The target was tRNA(adenine(34)) deaminase from a Gammaproteobacteria bacterium.

Target sequence: MNHNDYMQIALDELHAGVKSGLNPVGSIIVRHKDGEIIGRGRNLVPIHNDPTAHAEVIAIRQACDHSGMPKLTDCTLYTTLEPCPMCCWAILTAGIEQLVLGARLTVIKKVNYGDYTVENLVAMTNANITITTGIREEECARLRSAWELR

Starting nanobody, numbered sequentially along the chain: QVQLVESGGGLVQAGGSLRLSCAASGRTSSIYRMAWFRQAPGKEREFVAAVARDGSTDYADSVKGRFTISRDNAKNTVFLQMNSLKPEDTAVYYCAAIVDDEDNRSGFDIYYWGQGTQVTVSS

Folding the sequences together gives this model.
């Protein structure tokens, strides 16, 4: 499966969240050695009553539970929307080596993270993580923007 | 902040109907969606229905066709008309107001919750 195919699976999580009235963000974690999806996440903040229950964090928790280890080296995280600062640090803490994202946070008109991008936060560290952008970007952006207009 | 008060819960026979109400007060101009969630004993809270300021609605698959959400913007009140009730609809129903956080740098929705109202559907 290529990046576009994996992003479709992250989009499936996004669509399931929308059907449940949740913010439209989906994330998955893929293990490099076999291409297995070992984590899936959508926004569960209201479901878990947990302000940290973002799609990326839920996927990380599931993947670590699946692997039995608190590190996700040799994994790629796919997400439909650029991680917020909290989720970006979680990705780095988990040791994830590749991040593939769809839309940027600029599609959320009310985002006030200042100059934050996932790139500038990563640059504050010595983390060796590859960031791939533009994967299904227009589709991811359209779905998120439609939610913001409601 | 925003305060929410639910009413209209109770005991009903399977196949019956109930109408829940939720009145919002406080900083209501920042509310852009109102929603109902429910929680049965031993289960996670689950989404039921939502209505946006522009009148667009969303429903969980399990209630689609049986429940109708509506909103009276003038009274800042949301309603849930529940028809063809089943025992599996038994839960505490919570009203939620979803607010744009213009003063917060998170960029994510803030939820305000009511106290909940019990709905019990007997067979």
């Amino acid at each position: 499966m290529n990046h576009n195919d994996y992003m479709q699976i992250a989009l499936d999580e996004l669509h399931a969240g929308v059907k449940s009235g949740l913010n439209p963000v989906g994330s998955i974690i893929v293990r490099h050695k076999d291409g297995e999806i070992i984590g899936r996440g959508r926004n569960l903040v209201p479901i878990h009553n947990d302000p940290t229950a973002h799609a990326e964090v839920i996927a990380i928790r599931q993947a670590c539970d699946h692997s039995g280890m608190p590190k996700l080296t040799d994994c790629t995280l796919y997400t439909t929307l650029e991680p917020c600062p909290m989720c970006c640090w979680a990705i780095l803490t988990a040791g994830i080596e590749q991040l593939v994202l769809g839309a940027r946070l600029t599609v959320i008109k009310k985002v006030n993270y200042g100059d934050y991008t996932v790139e500038n936060l990563v640059a504050m560290t010595n983390a060796n993580i590859t960031i791939t952008t533009g994967i299904r970007e227009e589709e991811c952006a359209r779905l998120r923007s439609a939610w913001e207009l409601r | 902040q925003v305060q929410l008060v639910e009413s209209g819960g109770g005991l009903v026979q399977a196949g019956g109907s109930l109408r829940l109400s939720c009145a919002a007060s406080g900083r209501t101009s920042s509310i852009y969606r109102m929603a109902w969630f429910r929680q049965a004993p031993g289960k996670e809270r689950e989404f039921v229905a939502a209505v946006a300021r522009d009148g667009s609605t969303d429903y969980a698959d399990s209630v689609k066709g049986r429940f109708t959400i509506s909103r009276d913007n003038a009274k800042n009140t949301v309603f849930l008309q529940m028809n063809s009730l089943k025992p599996e609809d038994t839960a505490v129903y919570y009203c939620a107001a979803i607010v744009d956080d213009e003063d917060n740098r998170s960029g994510f929705d803030i939820y305000y919750w009511g106290q909940g109202t019990q709905v019990t559907v007997s067979s």

All structures and effects on binding described here come from computation, not measurement.

The first variant, R33Y/F108V, altered two of the nanobody's loops. In CDR1, Arg33 had hydrogen-bonded to the backbone of target Gly21 and lain against Trp147, close to the like charge of Arg150. In CDR3, Phe108 had rested on target His54 and Cys84. The pair was predicted to impair binding, and the starting design remained the parent sequence. The variant could not be placed reliably on the target, so its contacts were unknown. Tyrosine lacks arginine's flexible reach and valine is much smaller than phenylalanine, and either difference may have mattered.

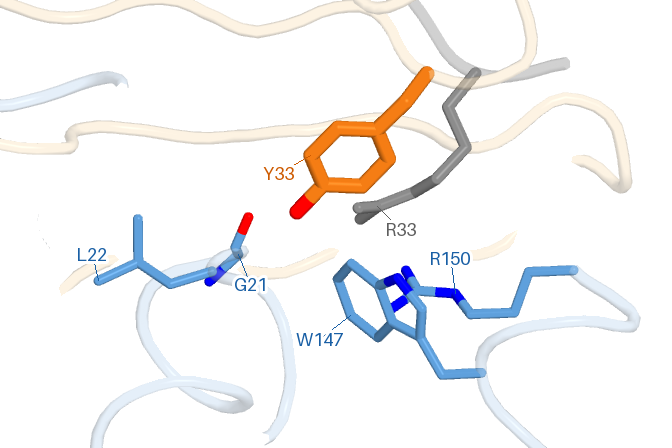
R33Y near target Gly21, Trp147 and Arg150, with the old side chain in gray, the new one in orange and target residues in blue. The close-ups each come from a single predicted structure, whose polar contacts are dashed; only those that persist from model to model count as bonds in the text.

D58E/Y111K changed CDR2 Asp58, which formed a salt bridge with target Arg150, and CDR3 Tyr111, which lay against target Pro46. Computed binding went down, and the position of the nanobody became uncertain. Glutamate keeps the charge but holds it farther out, while lysine gives up the flat ring that suits a proline surface. Either could explain the loss.

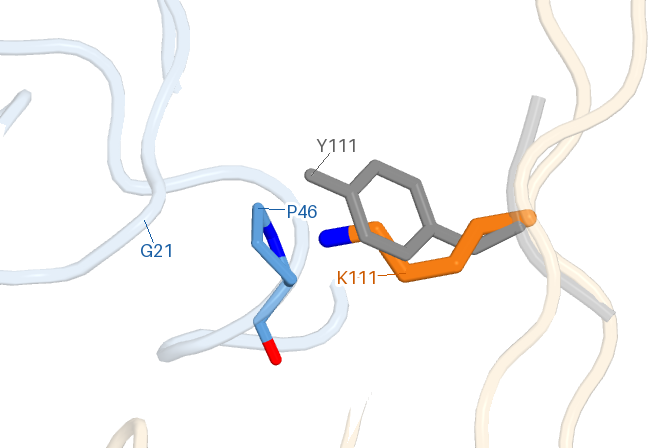
Y111K beside target Gly21 and Pro46, with the variant laid onto the earlier design's pose.

R33L/R105S removed Arg33, the partner of target Gly21 and Trp147, along with CDR3 Arg105, which only grazed target Asn112 and Tyr113. The calculation disfavored this variant and gave no dependable model of its complex. Arg33 had made the more substantial contacts, so it was the likelier source of the loss, though the changes were not separated.

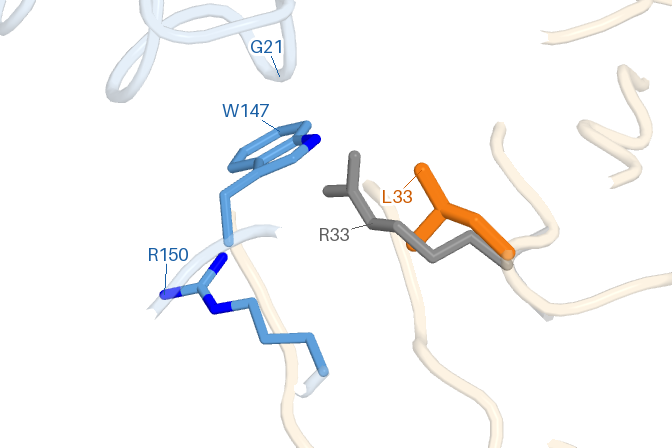
R33L near target Gly21, Trp147 and Arg150, with the variant overlaid on the earlier design's pose.

In D100N/Y111H, the residues replaced were CDR3 Asp100, which leaned on target Lys110 and formed a salt bridge with it, and Tyr111, which covered target Pro46. These changes were expected to hurt, and no clear binding arrangement emerged. Asparagine cannot supply a negative charge, and histidine offers proline a smaller, more polar ring, so both contacts may have weakened.

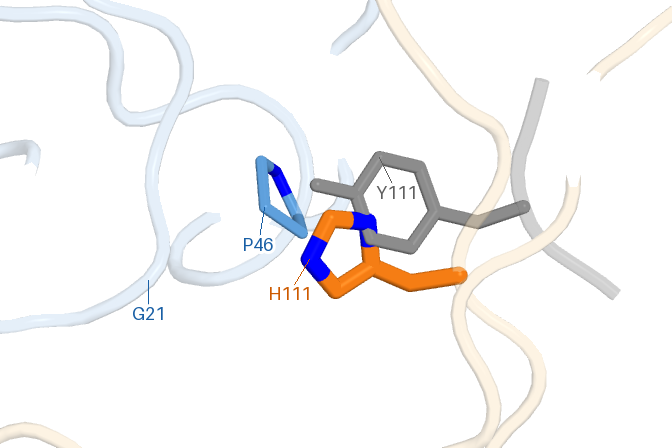
Y111H shown with target Gly21 and Pro46.

R33A/D109L took away the side chain that reached target Gly21 and Trp147, and replaced CDR3 Asp109, which lightly touched target Asn23 and Trp147. Binding was predicted to suffer, and the variant was not carried forward. Its placement was too uncertain to reveal contacts, but alanine could hardly cover a tryptophan as arginine had, and leucine could not offer hydrogen bonds to an asparagine.

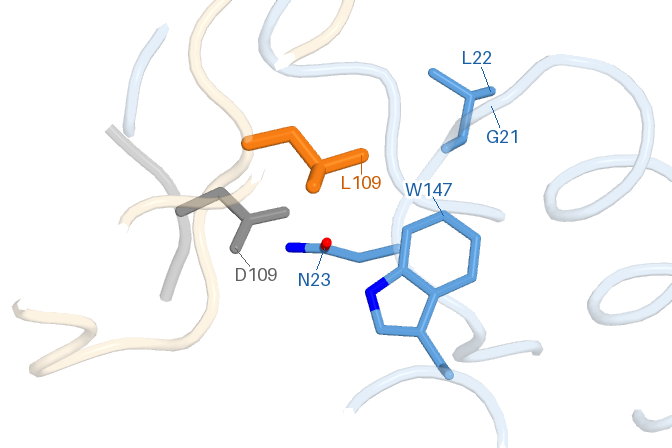
D109L among target Gly21, Leu22, Asn23 and Trp147.

D58E/D109I combined a longer acid in place of Asp58, the partner of target Arg150, with a branched hydrophobic residue in place of Asp109, at the edge of target Asn23 and Trp147. Computed binding fell, again without a trustworthy structure. Each position had now been changed in two disfavored variants, suggesting that the short acids suited their sites, although neither was tested alone.

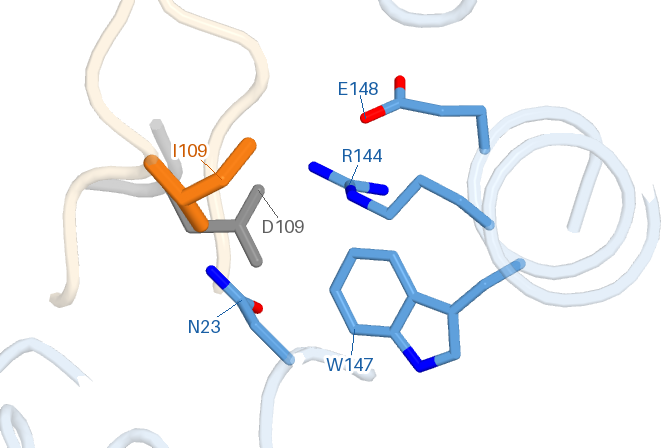
D109I near target Asn23, Arg144, Trp147 and Glu148.

S106M was a single change in CDR3, where Ser106 made a hydrogen bond through its backbone to target Tyr113. It was predicted to improve binding greatly, and the variant became the parent sequence. Met106 kept the same backbone bond, and the differences appeared elsewhere. Nanobody Tyr32 settled against target Lys110, Asp54 against Arg150 and Tyr111 against Val45, while Asp100 lost its salt bridge to Lys110. Methionine may have shifted the loop and the seating of the whole nanobody, since its own contacts did not explain the gain.

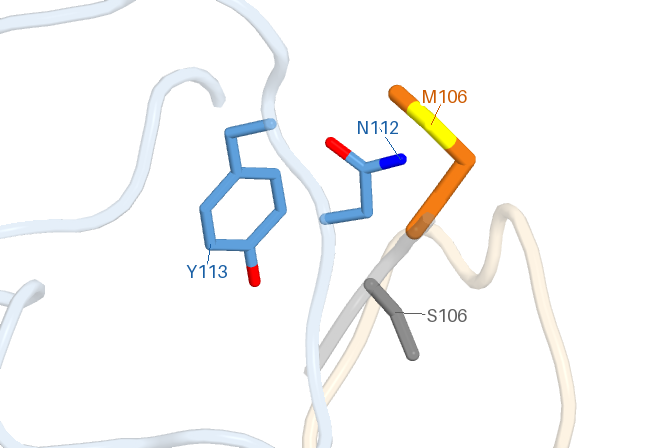
S106M next to target Asn112 and Tyr113.

F108M/Y111H replaced two aromatic residues of this new parent sequence. Phe108 now nestled among target His54, Leu81, Leu105 and Ile108, and Tyr111 spanned target Val45 and Pro46. The calculation strongly disfavored the variant and could not settle on how it docked. Both rings had covered largely nonpolar surfaces, which a flexible methionine and a smaller histidine might have matched less well. Every variant that replaced Tyr111 had lost ground, though always with a second change present.

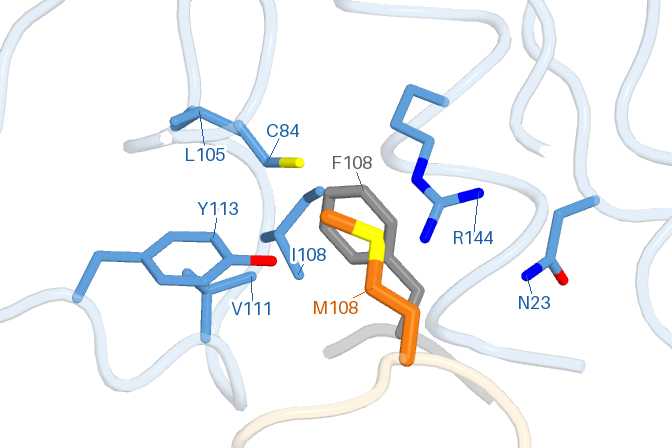
F108M amid target residues including Cys84, Leu105, Ile108 and Tyr113.

A52W/D54S changed CDR2 Ala52 and Asp54, both of which lay against target Arg150. This pair was expected to help, and it entered the parent sequence. Trp52 contacted both Trp147 and Arg150 of the target, and Ser54 hydrogen-bonded to the backbone of Arg150. Nanobody Arg33 was no longer close to that residue's positive charge, although Tyr32 lost its contact with target Lys110. A broad indole ring suits both aromatic and arginine neighbors, so added coverage was a plausible reason, but the serine's bond or the eased repulsion could also have contributed.

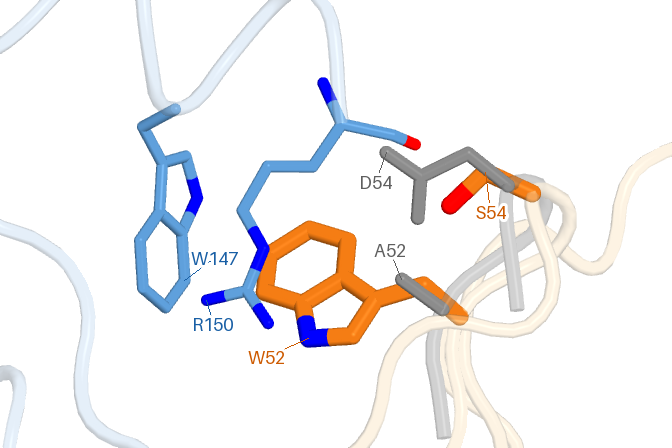
A52W and D54S beside target Trp147 and Arg150.

By the time of F108I/D109H, nanobody Phe108 only brushed target His54, whereas Asp109 hydrogen-bonded to target Asn23 and formed a salt bridge with Lys110. The variant was predicted to impair binding and was set aside. Ile108 found no consistent partner, and His109 merely skimmed target Asn23, Arg144 and Glu148. Nanobody Asp100 regained its salt bridge to Lys110, but that apparently did not make up for losing the polar contacts of Asp109.

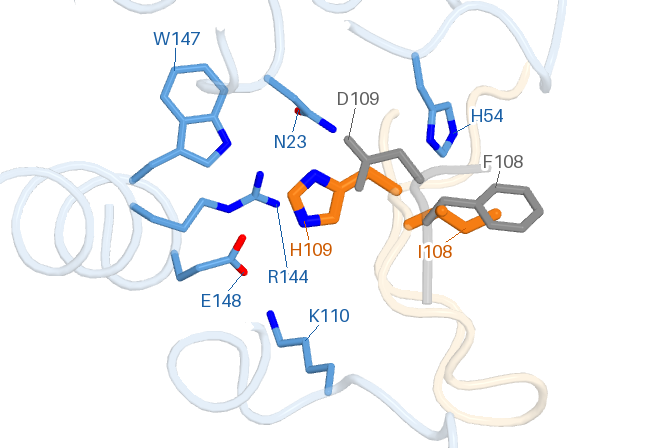
F108I and D109H with target Asn23, His54, Lys110, Arg144 and Glu148.

R33L/S56N returned to Arg33, still engaged with target Gly21 and Trp147, and also changed CDR2 Ser56, which hydrogen-bonded to target Arg150. Computed binding dropped sharply, and no reliable complex was obtained. Leucine cannot donate a side-chain hydrogen bond, and the larger asparagine may have fitted poorly beside Arg150. The result agreed with the earlier Arg33 variants without isolating that position.

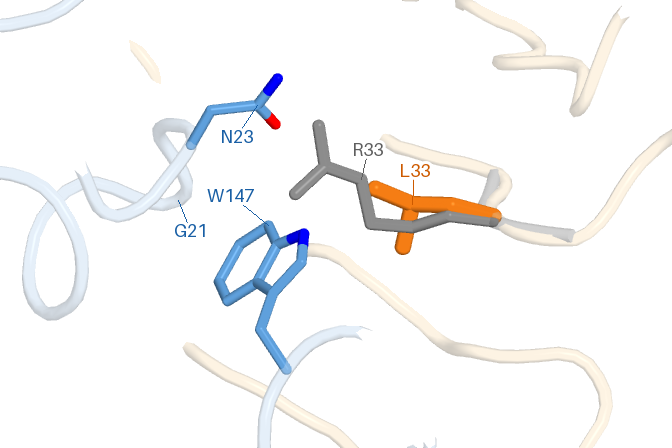
R33L near target Gly21, Asn23 and Trp147, with the variant superimposed on the earlier design's pose.

G107F/F108D changed adjacent CDR3 residues that had little hold on the target, Gly107 being at the fringe of target Val111 and Tyr113, and Phe108 at the fringe of His54. The calculation favored this variant, which became the parent sequence. Phe107 remained in only faint contact, but Asp108 formed salt bridges with target Lys110 and Arg144, hydrogen-bonded to Asn23 and lay against Val111. These gains seemed to outweigh the nearby negative charge of target Glu148 and the loss of the bond from nanobody Arg33 to Gly21. An acid could engage basic neighbors as the nonpolar replacements at 108 could not, though Phe107 may have helped by shaping the loop.

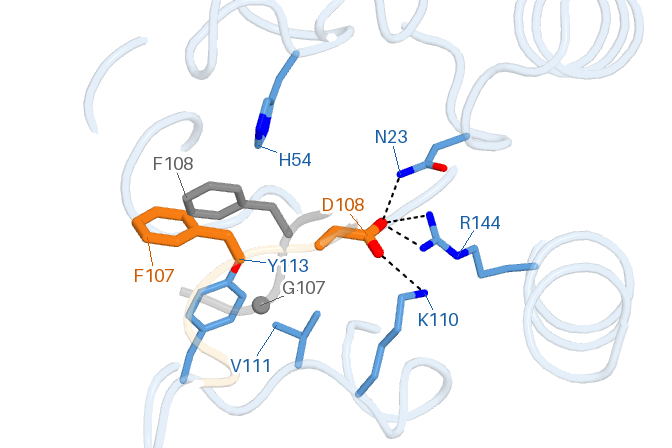
G107F and F108D among target Asn23, Lys110, Val111, Tyr113 and Arg144.

R105K exchanged one basic residue for another. Nanobody Arg105 now hydrogen-bonded to the backbone of target Lys109, ran along Lys110 and Val111, and paired backbone to backbone with Asn112. Computed binding was essentially unchanged, so the parent sequence kept its arginine. Lys105 made no lasting contact, and nanobody Asp108 lost its salt bridge to Lys110. The contacts did not explain this tolerance, which suggested that these interactions added less than they appeared to.

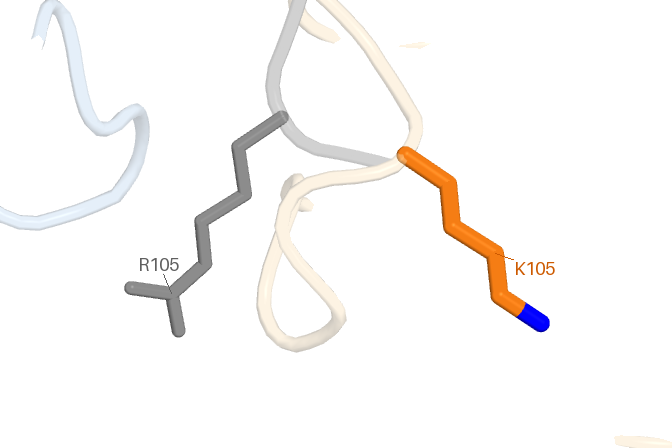
R105K with the old binder laid onto the new pose and no target residue near enough to be drawn.

Y59F/F107L altered CDR2 Tyr59, which just reached target Lys19, and Phe107, still at the margin of target Val111 and Tyr113. The changes were expected neither to help nor to hurt, and they were not kept. Phe59 stayed peripheral, while Leu107 fitted among target Leu81, Leu105, Val111 and Tyr113 and made a backbone hydrogen bond to the last of these. Nanobody Arg33 recovered its bond to Gly21, Met106 leaned on Tyr113, and Asp108 traded its bond to Asn23 for one to target His54. However, nanobody Asp100 drew away from Lys110 and Arg105 from Val111, so gains and losses may have cancelled.

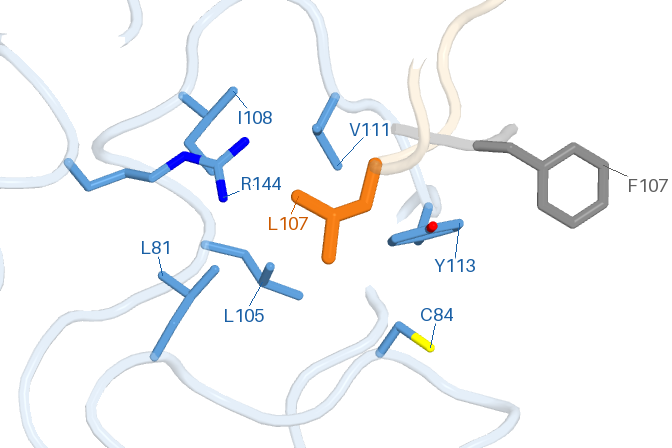
F107L surrounded by target Leu81, Leu105, Val111 and Tyr113.

F107W/D109L enlarged the lightly engaged ring of Phe107 and replaced Asp109, which lay against target Asn23, hydrogen-bonded to it and paired with Lys110. The variant was predicted to impair binding severely. Trp107 spread over target Ile108, Lys110, Val111, Tyr113 and Arg144, but Leu109 only grazed Asn23, and nanobody Arg105 let go of Lys109, Lys110 and Val111. Losing the acid was a likely cause, consistent with every other variant at 109, and the bulky tryptophan may also have displaced the loop.

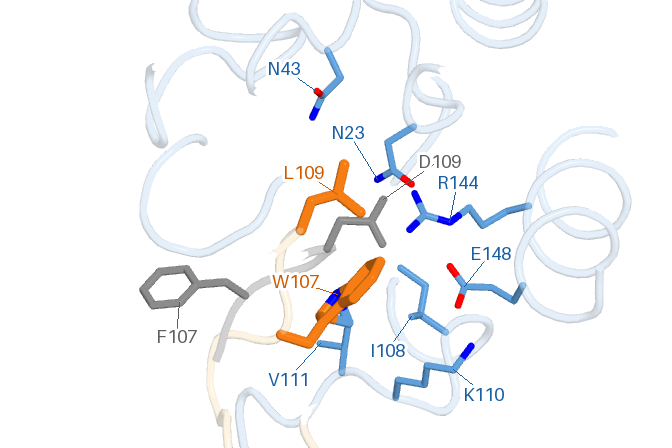
F107W and D109L with target Asn23, Ile108, Lys110, Val111 and Arg144.

The best design carried A52W/D54S/S106M/G107F/F108D. It was predicted to bind far better than the starting nanobody, and its interface was modelled with confidence.

Final sequence: QVQLVESGGGLVQAGGSLRLSCAASGRTSSIYRMAWFRQAPGKEREFVAAVWRSGSTDYADSVKGRFTISRDNAKNTVFLQMNSLKPEDTAVYYCAAIVDDEDNRMFDDIYYWGQGTQVTVSS

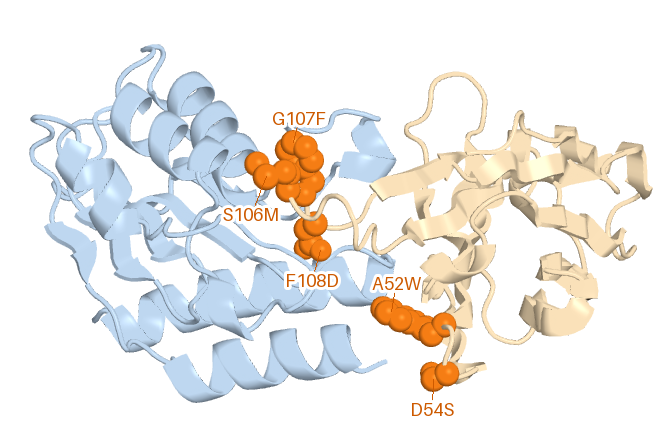
The final complex, with the target in pale blue, the nanobody in pale orange and the side chains that differ from the start as orange spheres.

Overall, the predictions favored short acids at nanobody positions 108 and 109, facing the target's polar, basic patch of Asn23, Lys110 and Arg144. They also favored methionine at 106, the one improvement traced to a single change, with its backbone bonded to target Tyr113. Position 107 accepted phenylalanine or leucine in the variants tested, and lysine could stand in for arginine at 105.

Around target Trp147 and Arg150, the preferred arrangement was a large aromatic residue at nanobody position 52, small hydrogen-bonding serines at 54 and 56, aspartate at 58 and arginine at 33. Nanobody Tyr111 covered target Val45 and Pro46, supported by framework Phe37 and Trp113 on the same patch. Other framework residues, which were never varied, completed the interface: Glu44 bonded to target His48, Phe47 lay on Ser20 and Gly21, and Asp61 paired with Lys19.

The predictions argued against replacing nanobody Arg33, Asp109 or Tyr111, and against lengthening Asp58, although all of that evidence came from paired changes. Extra hydrophobic contact in CDR3 brought no predicted gain when it came at the cost of the loop's existing interactions.